The binding site on methionyl-tRNA formyltransferase from Youngiibacter posed a mixed chemical problem. Its largely helical surface set nonpolar and aromatic side chains among acidic and basic ones, so a binder had to cover greasy patches while accommodating the charges beside them. All structures and verdicts here came from computation, not from measurement.

Target sequence: MDWDEAEHDVRKLYDAWIDGWNSKDAGAMAEICDENCTIIGFDGSVMRGRAEVHSTLEGIFSNNPTGRYVKSVRAVGFPADGIAIIDSVVGMVLRGKSDINPSVNAVQSMVAVNREHGWRILHFQNTPAAYHGRPLESEKLTEELRMLIPDAWYFEKN

Starting minibinder, 72 residues: SRMSWADMTPEERRERALQYLFLFAELGADDNFKILKKRMKEMGLNPQEVIDEFIAKNAGTPEAERVKRVLQ

In silico complex, binder last:
């Protein structure tokens, strides 16, 4: 396996996942999931399979003023050929706001598999970054994510 | 610390860039160095000059050694 090409492709897969959320595109997000995927949400909810991912995300985007994620990839690993694990942290700028809301910071884990048609998300976990009793660690994460907010977002009203 | 870089003076931008070099080195967030370098260029800073200043000011620290290894 060409490790540089695989890392590039897996990073683009994760970018597409986050970009899909930020553009409220349930179809784009579902398309990059494996047919047998498991997606575990921030609240512990579980979606299994591409169709449930699509319909659930469609409902979320239709009924909620979802915010936008800023992401920072921590690691990309290849435990075996055709299997990748991406570790990342994210923060959210809520609709109508200009800064990270620390209460919804998250640690994310994504397992990707390389199928005949390219890399797909097999498993995704979106874990609250609670940091109970460790306010300094929460502050460092928030500050990291603040630097990554695009300047264009700072001046938007939405 | 929530001020946009565009609202900062050149001195404030340089100090902010030095602070982020330290933070990212401390966290091991090596991917963020590329974004920081792009932001420095956009805001009128010379990334190599800022990196060199960081390394000199933090000589002997693990953070300086990491910045050297990652950014040359």
């Amino acid at each position: 396996m060409d490790w540089d090409e695989a890392e590039h492709d897996v990073r683009k897969l994760y970018d597409a996942w986050i970009d899909g959320w930020n553009s409220k595109d349930a179809g784009a997000m579902a398309e990059i999931c494996d047919e047998n995927c498991t997606i575990i949400g921030f609240d512990g909810s579980v979606m299994r399979g591409r169709a449930e991912v699509h319909s659930t995300l469609e409902g979320i985007f239709s009924n909620n003023p979802t915010g936008r994620y800023v992401k920072s990839v921590r690691a990309v690993g290849f435990p075996a050929d055709g299997i990748a694990i991406i570790d990342s942290v994210v923060g959210m700028v809520l609709r109508g706001k200009s800064d990270i809301n620390p209460s919804v910071n998250a640690v994310q884990s994504m397992v990707a598999v390389n199928r005949e048609h390219g890399w797909r998300i097999l498993h995704f976990q979106n874990t609250p970054a609670a940091y109970h009793g460790r306010p300094l660690e929460s502050e460092k994460l928030t500050e990291e994510l603040r630097m990554l907010i695009p300047d264009a977002w700072y001046f938007e009203k939405n | 610390s929530r001020m946009s870089w565009a609202d900062m003076t050149p001195e404030e931008r340089r100090e902010r860039a030095l602070q982020y070099l330290f933070l990212f080195a401390e966290l091991g967030a090596d991917d963020n160095f590329k974004i920081l370098k792009k932001r420095m260029k956009e805001m009128g800073l010379n990334p190599q000059e800022v990196i060199d200043e960081f390394i000199a000011k933090n000589a002997g620290t693990p953070e300086a050694e990491r910045v050297k290894r990652v950014l040359q």

In the starting model, the binder's first helix laid Y20, L23, F24 and L27 across target E143, E144 and M147, while its second helix met M147 and L148. Salt bridges joined binder E26, D31 and R39 to target K140, R11 and D151, respectively. Each variant was made from the best design so far, called the template.

## Variant 1: position 24

With F to M at position 24, the predicted verdict for binding was essentially no change. Methionine rested against target E144 and M147 as phenylalanine had, suggesting that a flexible nonpolar chain could replace the ring. The template kept F24.

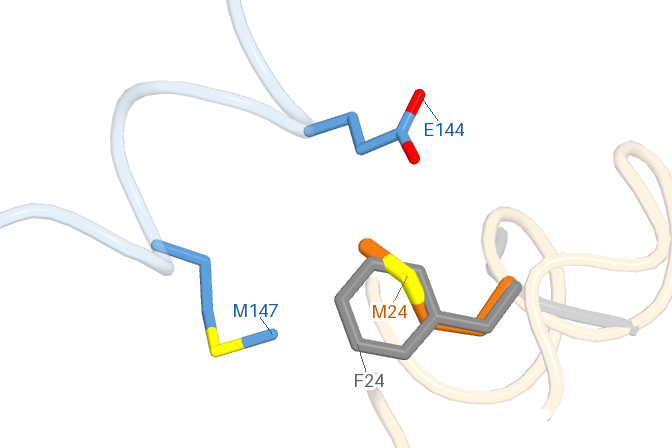
F to M at position 24 beside target E144 and M147, with the old side chain gray, the new one orange and target residues blue. Here and below, any dashes link polar atoms that lie close in one sampled model; the text counts only contacts that most of the models share.

## Variant 2: positions 2 and 23

Judged against the template, the variant with R to K at position 2 and L to Q at position 23 had a looser predicted hold. Binder R2, in the N-terminal loop, had sat near the like-charged target R146, and L23 had lain against target E143 and E144. The variant could not be placed reliably, perhaps because polar glutamine packed less well. Neither mutation was kept.

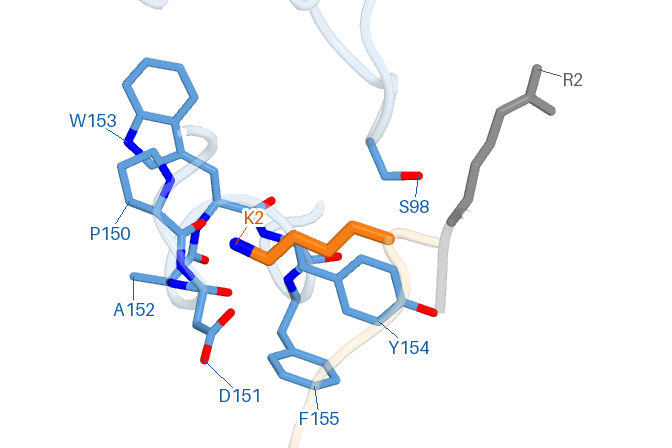
R to K at position 2, overlaid on the template's pose near target S98, D151 and Y154.

## Variant 3: positions 2 and 23

The binder bearing R to K at position 2 and L to F at position 23 underperformed the template in prediction and was dropped. Phenylalanine preserved nonpolar character beside target E143 and E144 but added bulk. No dependable complex emerged, and the lysine shared with variant 2 could also have been responsible.

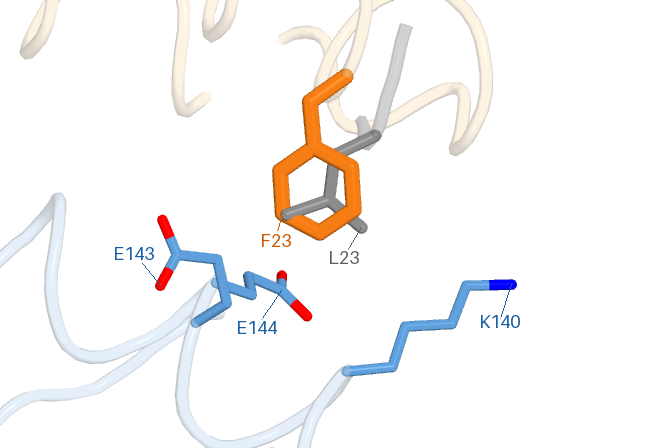
L to F at position 23, with target K140, E143 and E144.

## Variant 4: position 26

Once E to R at position 26 was in the sequence, predicted affinity was lower, so E26 stayed. This first-helix glutamate had formed a salt bridge with target K140. The new arrangement was uncertain, but reversing the charge probably turned attraction into repulsion.

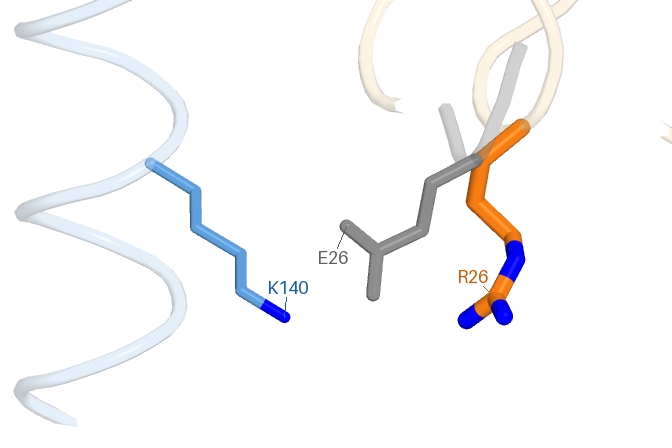
E to R at position 26, with target K140.

## Variant 5: positions 2, 29 and 39

When R to I at position 2, A to S at position 29 and R to E at position 39 were introduced, the computed verdict was impairment, and none was kept. Binder A29, in the loop between the helices, had only grazed target R74 and E144. Replacing R39 with an acid beside its partner, target D151, was a likelier cause, though no trustworthy structure supported this.

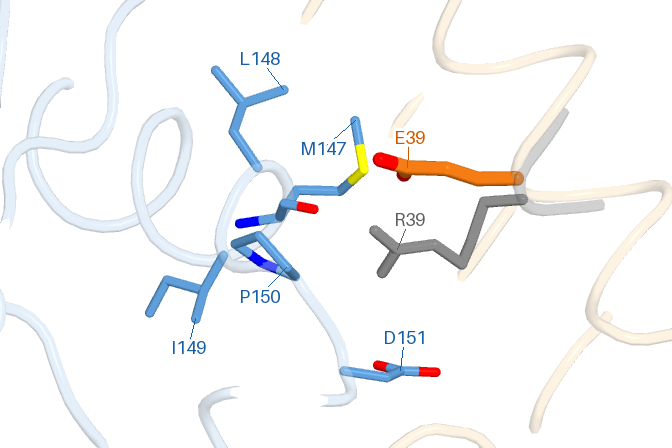
R to E at position 39, overlaid on the template's pose near target M147, I149 and D151.

## Variant 6: positions 23, 24 and 29

Compared with the template, the variant with L to I at position 23, F to G at position 24 and A to R at position 29 had a looser modelled grip and was discarded. Its placement was unresolved. Glycine removed the side chain covering target E144 and M147 and may have weakened the helix, while arginine may have been repelled by target R74.

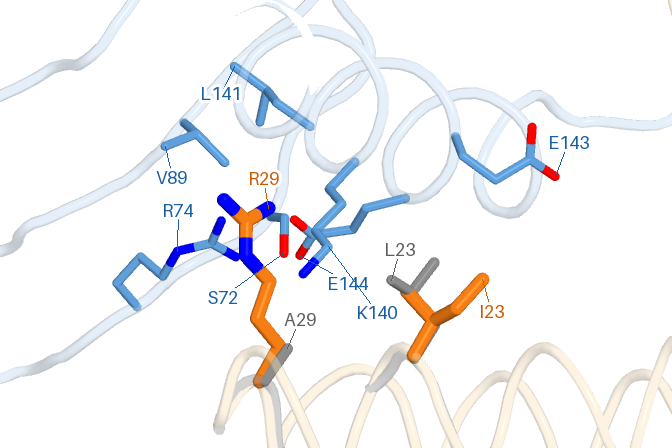
A to R at position 29 and L to I at position 23, overlaid on the template's pose near target R74, E143 and E144.

## Variant 7: positions 23, 24 and 31

The binder carrying L to K at position 23, F to Y at position 24 and D to S at position 31 was predicted to underperform the template, which stood. It found no convincing position on the target. Losing the second helix's salt bridge to target R11 could have contributed, as could making the first helix's contact face more polar.

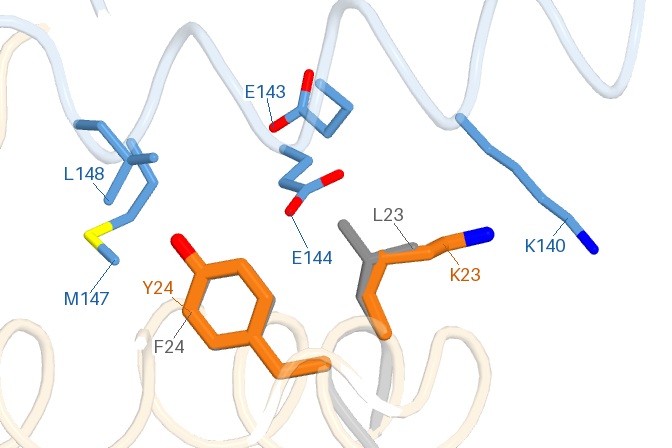
L to K at position 23 and F to Y at position 24, overlaid on the template's pose near target E143, E144 and M147.

## Variant 8: positions 24, 27 and 31

Once F to N at position 24, L to Q at position 27 and D to F at position 31 were present, expected affinity fell, and all were dropped. Amides replaced nonpolar contacts with target E144 and M147, and target R11 lost its acidic partner. Either might have mattered, but the new contacts could not be established.

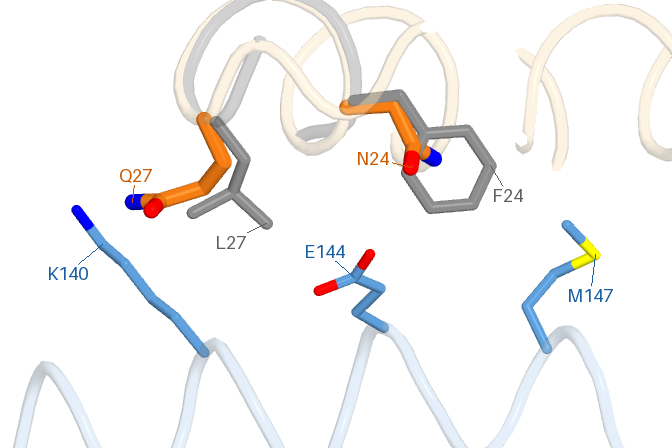
F to N at position 24 and L to Q at position 27, overlaid on the template's pose near target K140, E144 and M147.

## Variant 9: position 39

With R to K at position 39, the predicted verdict was improvement, and this became the template. Lysine kept arginine's salt bridge from the second helix to target D151. Its smaller charged group may have fitted better, but the contacts did not explain the gain.

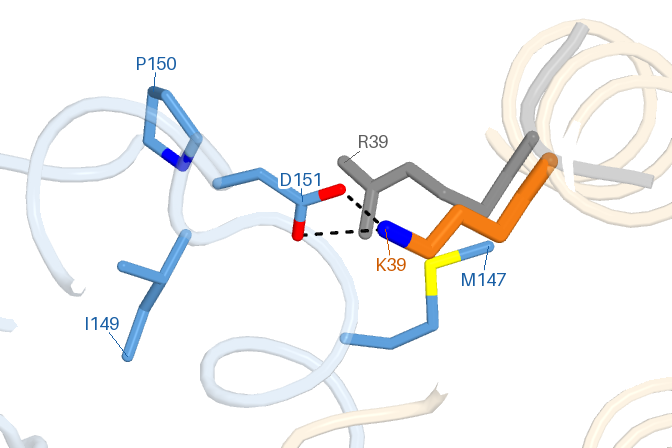
R to K at position 39, with target M147, I149 and D151.

## Variant 10: positions 3 and 24

Against the new template, the variant with M to W at position 3 and F to H at position 24 had a looser predicted hold and was set aside. Binder loop residue M3 had made no lasting contact, whereas F24 had covered target E144 and M147. Without a reliable model, the cause remained open.

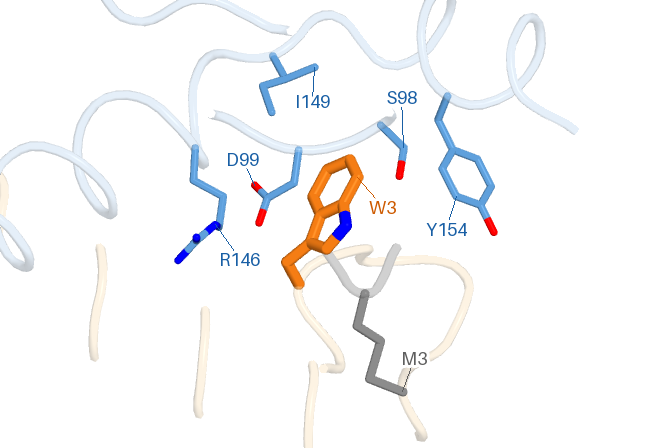
M to W at position 3, with target S98, R146 and Y154.

## Variant 11: positions 4, 16 and 24

The binder bearing S to P at position 4, R to Q at position 16 and F to H at position 24 far outperformed the template in prediction and replaced it. Proline settled against target Y154, where serine had made no stable contact, and may have stiffened the loop. Position 16, in the first helix, had no consistent partner before or after, and H24 kept the contacts with target E144 and M147.

Elsewhere, binder K39 gained packing against target M147 and a hydrogen bond to the I149 backbone, while binder L23 lost contact with target E144. No single mutation could be credited.

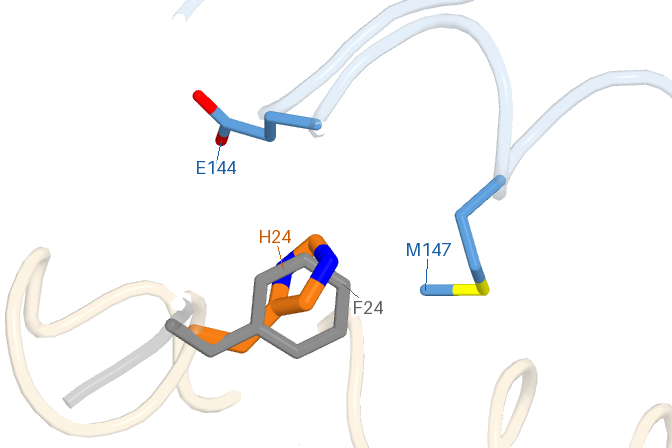
F to H at position 24, with target E144 and M147.

## Variant 12: positions 20, 23 and 29

Once Y to P at position 20, L to F at position 23 and A to K at position 29 were in place, computed affinity was far lower, and the template stood. No credible binding mode emerged. Proline could not reproduce tyrosine's hydrogen bond to target E143, offered less surface to M147, and probably distorted the first helix.

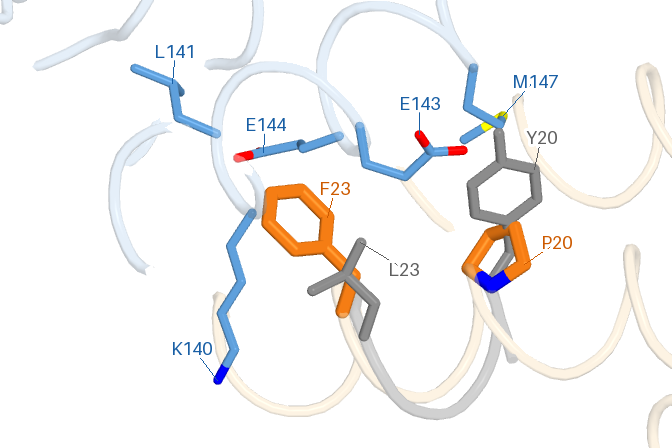
L to F at position 23 and Y to P at position 20, overlaid on the template's pose near target K140, E143 and M147.

## Variant 13: positions 2, 20 and 39

When R to E at position 2, Y to H at position 20 and K to A at position 39 were introduced, the predicted verdict was severe impairment, and none was retained. The complex was poorly defined. Binder R2 had only brushed target Y154, so likelier causes were the smaller ring facing target E143 and the loss of lysine's bonds to target I149 and D151.

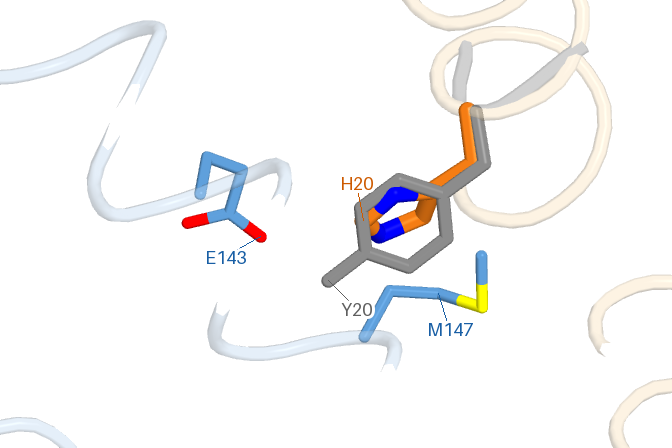
Y to H at position 20, overlaid on the template's pose near target E143 and M147.

## Variant 14: positions 3, 32 and 42

Relative to the template, the variant with M to R at position 3, N to F at position 32 and E to K at position 42 had a far looser modelled hold and was dropped. In the template, M3 lay against target D151, Y154 and F155, E42 sat near D151, and N32 hydrogen-bonded to target S72 and E144. Phenylalanine could not supply those bonds, a plausible cost, although the variant's geometry was uncertain.

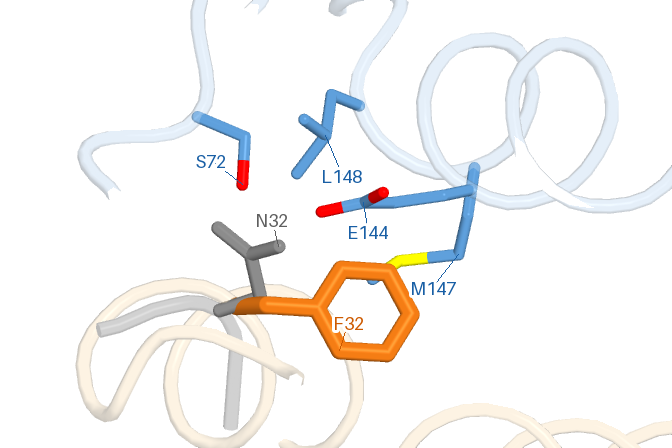
N to F at position 32, overlaid on the template's pose near target S72, E144 and L148.

## Variant 15: positions 20 and 29

The binder with Y to E at position 20 and A to K at position 29 fell far short of the template in prediction and was discarded. It had no well-defined placement. Besides removing an aromatic contact, the mutations risked repulsion, with glutamate near target E143 and lysine near target R74.

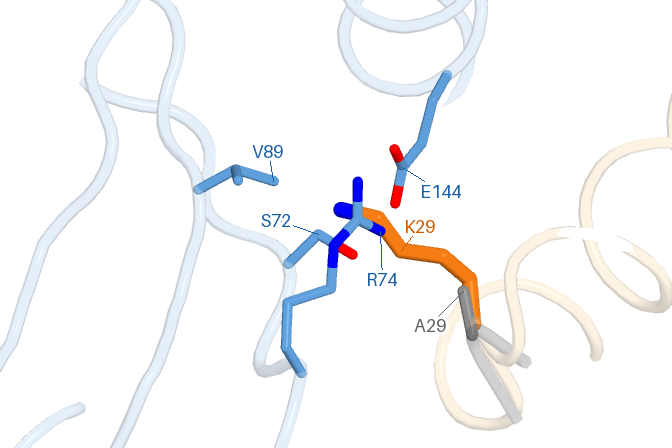
A to K at position 29, overlaid on the template's pose near target S72, R74 and E144.

## Variant 16: positions 3, 20 and 42

Once M to W at position 3, Y to W at position 20 and E to K at position 42 were in the sequence, predicted affinity was higher, and all entered the template. W3 kept methionine's packing against target D151, Y154 and F155 and added a hydrogen bond to D151. W20 preserved tyrosine's contacts with target E143 and M147, as suits a ring that can donate a hydrogen bond. K42, in the second helix, rested against D151, probably relieving repulsion between acids.

Binder W5 also reached target Y154, L23 regained target E144, and K39 bonded to the target's M147 backbone. W3 and K42 had each appeared in losing variants, so the surrounding sequence evidently mattered.

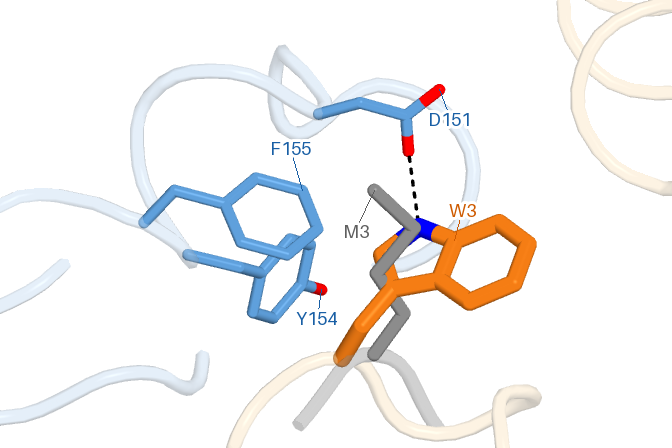
M to W at position 3, with target D151, Y154 and F155.

## Variant 17: position 39

With K to R at position 39, the computed verdict was impairment, so lysine stayed. Arginine retained the bonds to the backbone of target M147 and I149 and the salt bridge to D151, but lost lysine's packing against D151. As in variant 9, shape appeared to matter beyond charge.

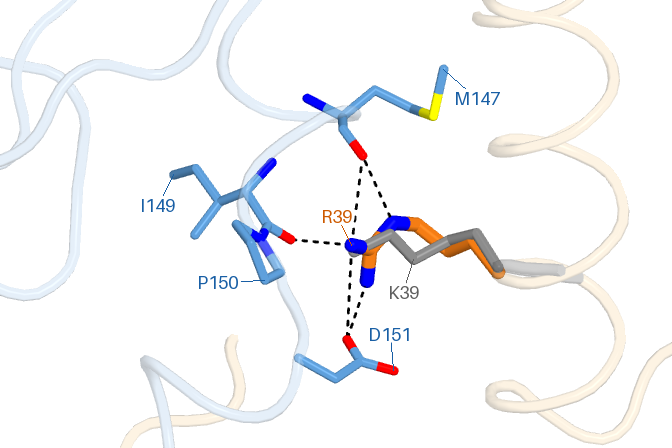
K to R at position 39, with target M147, I149 and D151.

## Variant 18: positions 2 and 27

Judged against the template, the variant with R to N at position 2 and L to S at position 27 had a firmer predicted hold, and both mutations were kept. N2 nestled against target S98, which arginine had only skimmed. Where leucine had simply leaned on target E144, serine hydrogen-bonded to it and touched target R74, suggesting that a small hydroxyl suited this charged spot. Binder W20 and H24 gained bonds to the backbone of target E143 and E144, respectively, and H24 reached target L148. Neither mutation was tested alone.

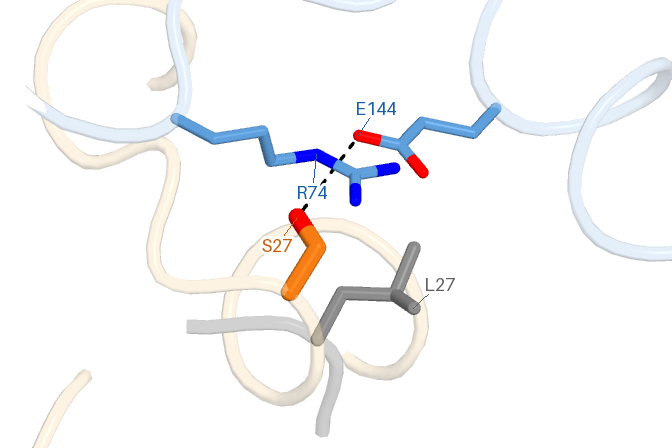
L to S at position 27, with target R74 and E144.

## Variant 19: positions 19, 20 and 42

The binder bearing Q to N at position 19, W to L at position 20 and K to H at position 42 greatly underperformed the template in prediction and was not kept. N19 lost a marginal first-helix contact with target E143. Leucine still met target M147 but gave up tryptophan's packing and hydrogen bonds at E143, probably the main cost. Binder W5 and S27 also lost target Y154 and R74, respectively. New hydrogen bonds from H42 to target D151 and N2 to target S98 did not compensate.

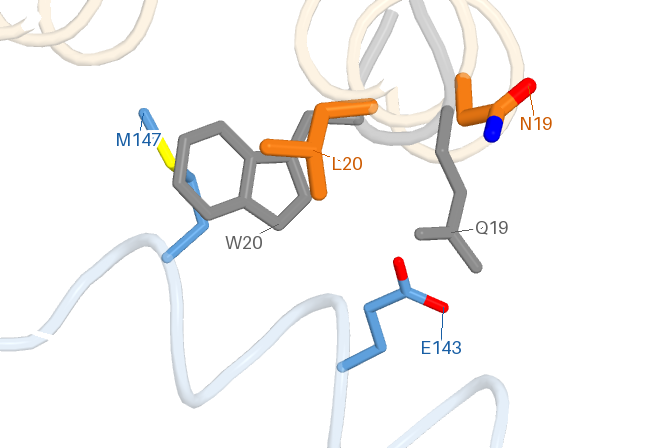
W to L at position 20 and Q to N at position 19, with target E143 and M147.

## What the predictions favored

Variant 18 was the best overall, ranking far above the start with a confidently predicted interface.

Final sequence: SNWPWADMTPEERREQALQWLFLHAESGADDNFKILKKKMKKMGLNPQEVIDEFIAKNAGTPEAERVKRVLQ

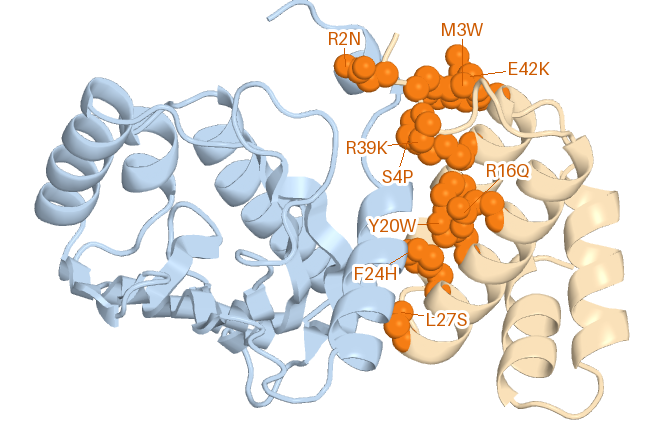
The final complex, with the target pale blue, the binder pale orange and side chains that differ from the start as orange spheres.

On the binder's first helix, the predictions favored a large aromatic hydrogen-bond donor at position 20, spanning target E143 and M147, with leucine at 23 and histidine, phenylalanine or methionine at 24. Serine at 27 and asparagine at 32 supplied polar partners for target E144 and S72, while binder I35 and L36, never varied, covered the target's M147 and L148 patch. In the best design's loop, W3, P4 and W5 gathered around target Y154.

The clearest single-mutation evidence favored lysine over arginine at binder position 39, facing target D151, and glutamate over arginine at 26, facing target K140. Binder D31 remained paired with target R11. Mostly on the evidence of combined mutations, the predictions disfavored breaking these salt bridges, putting proline or glycine in the first helix's contact face, shrinking residue 20, or placing a positive charge at position 29 near target R74.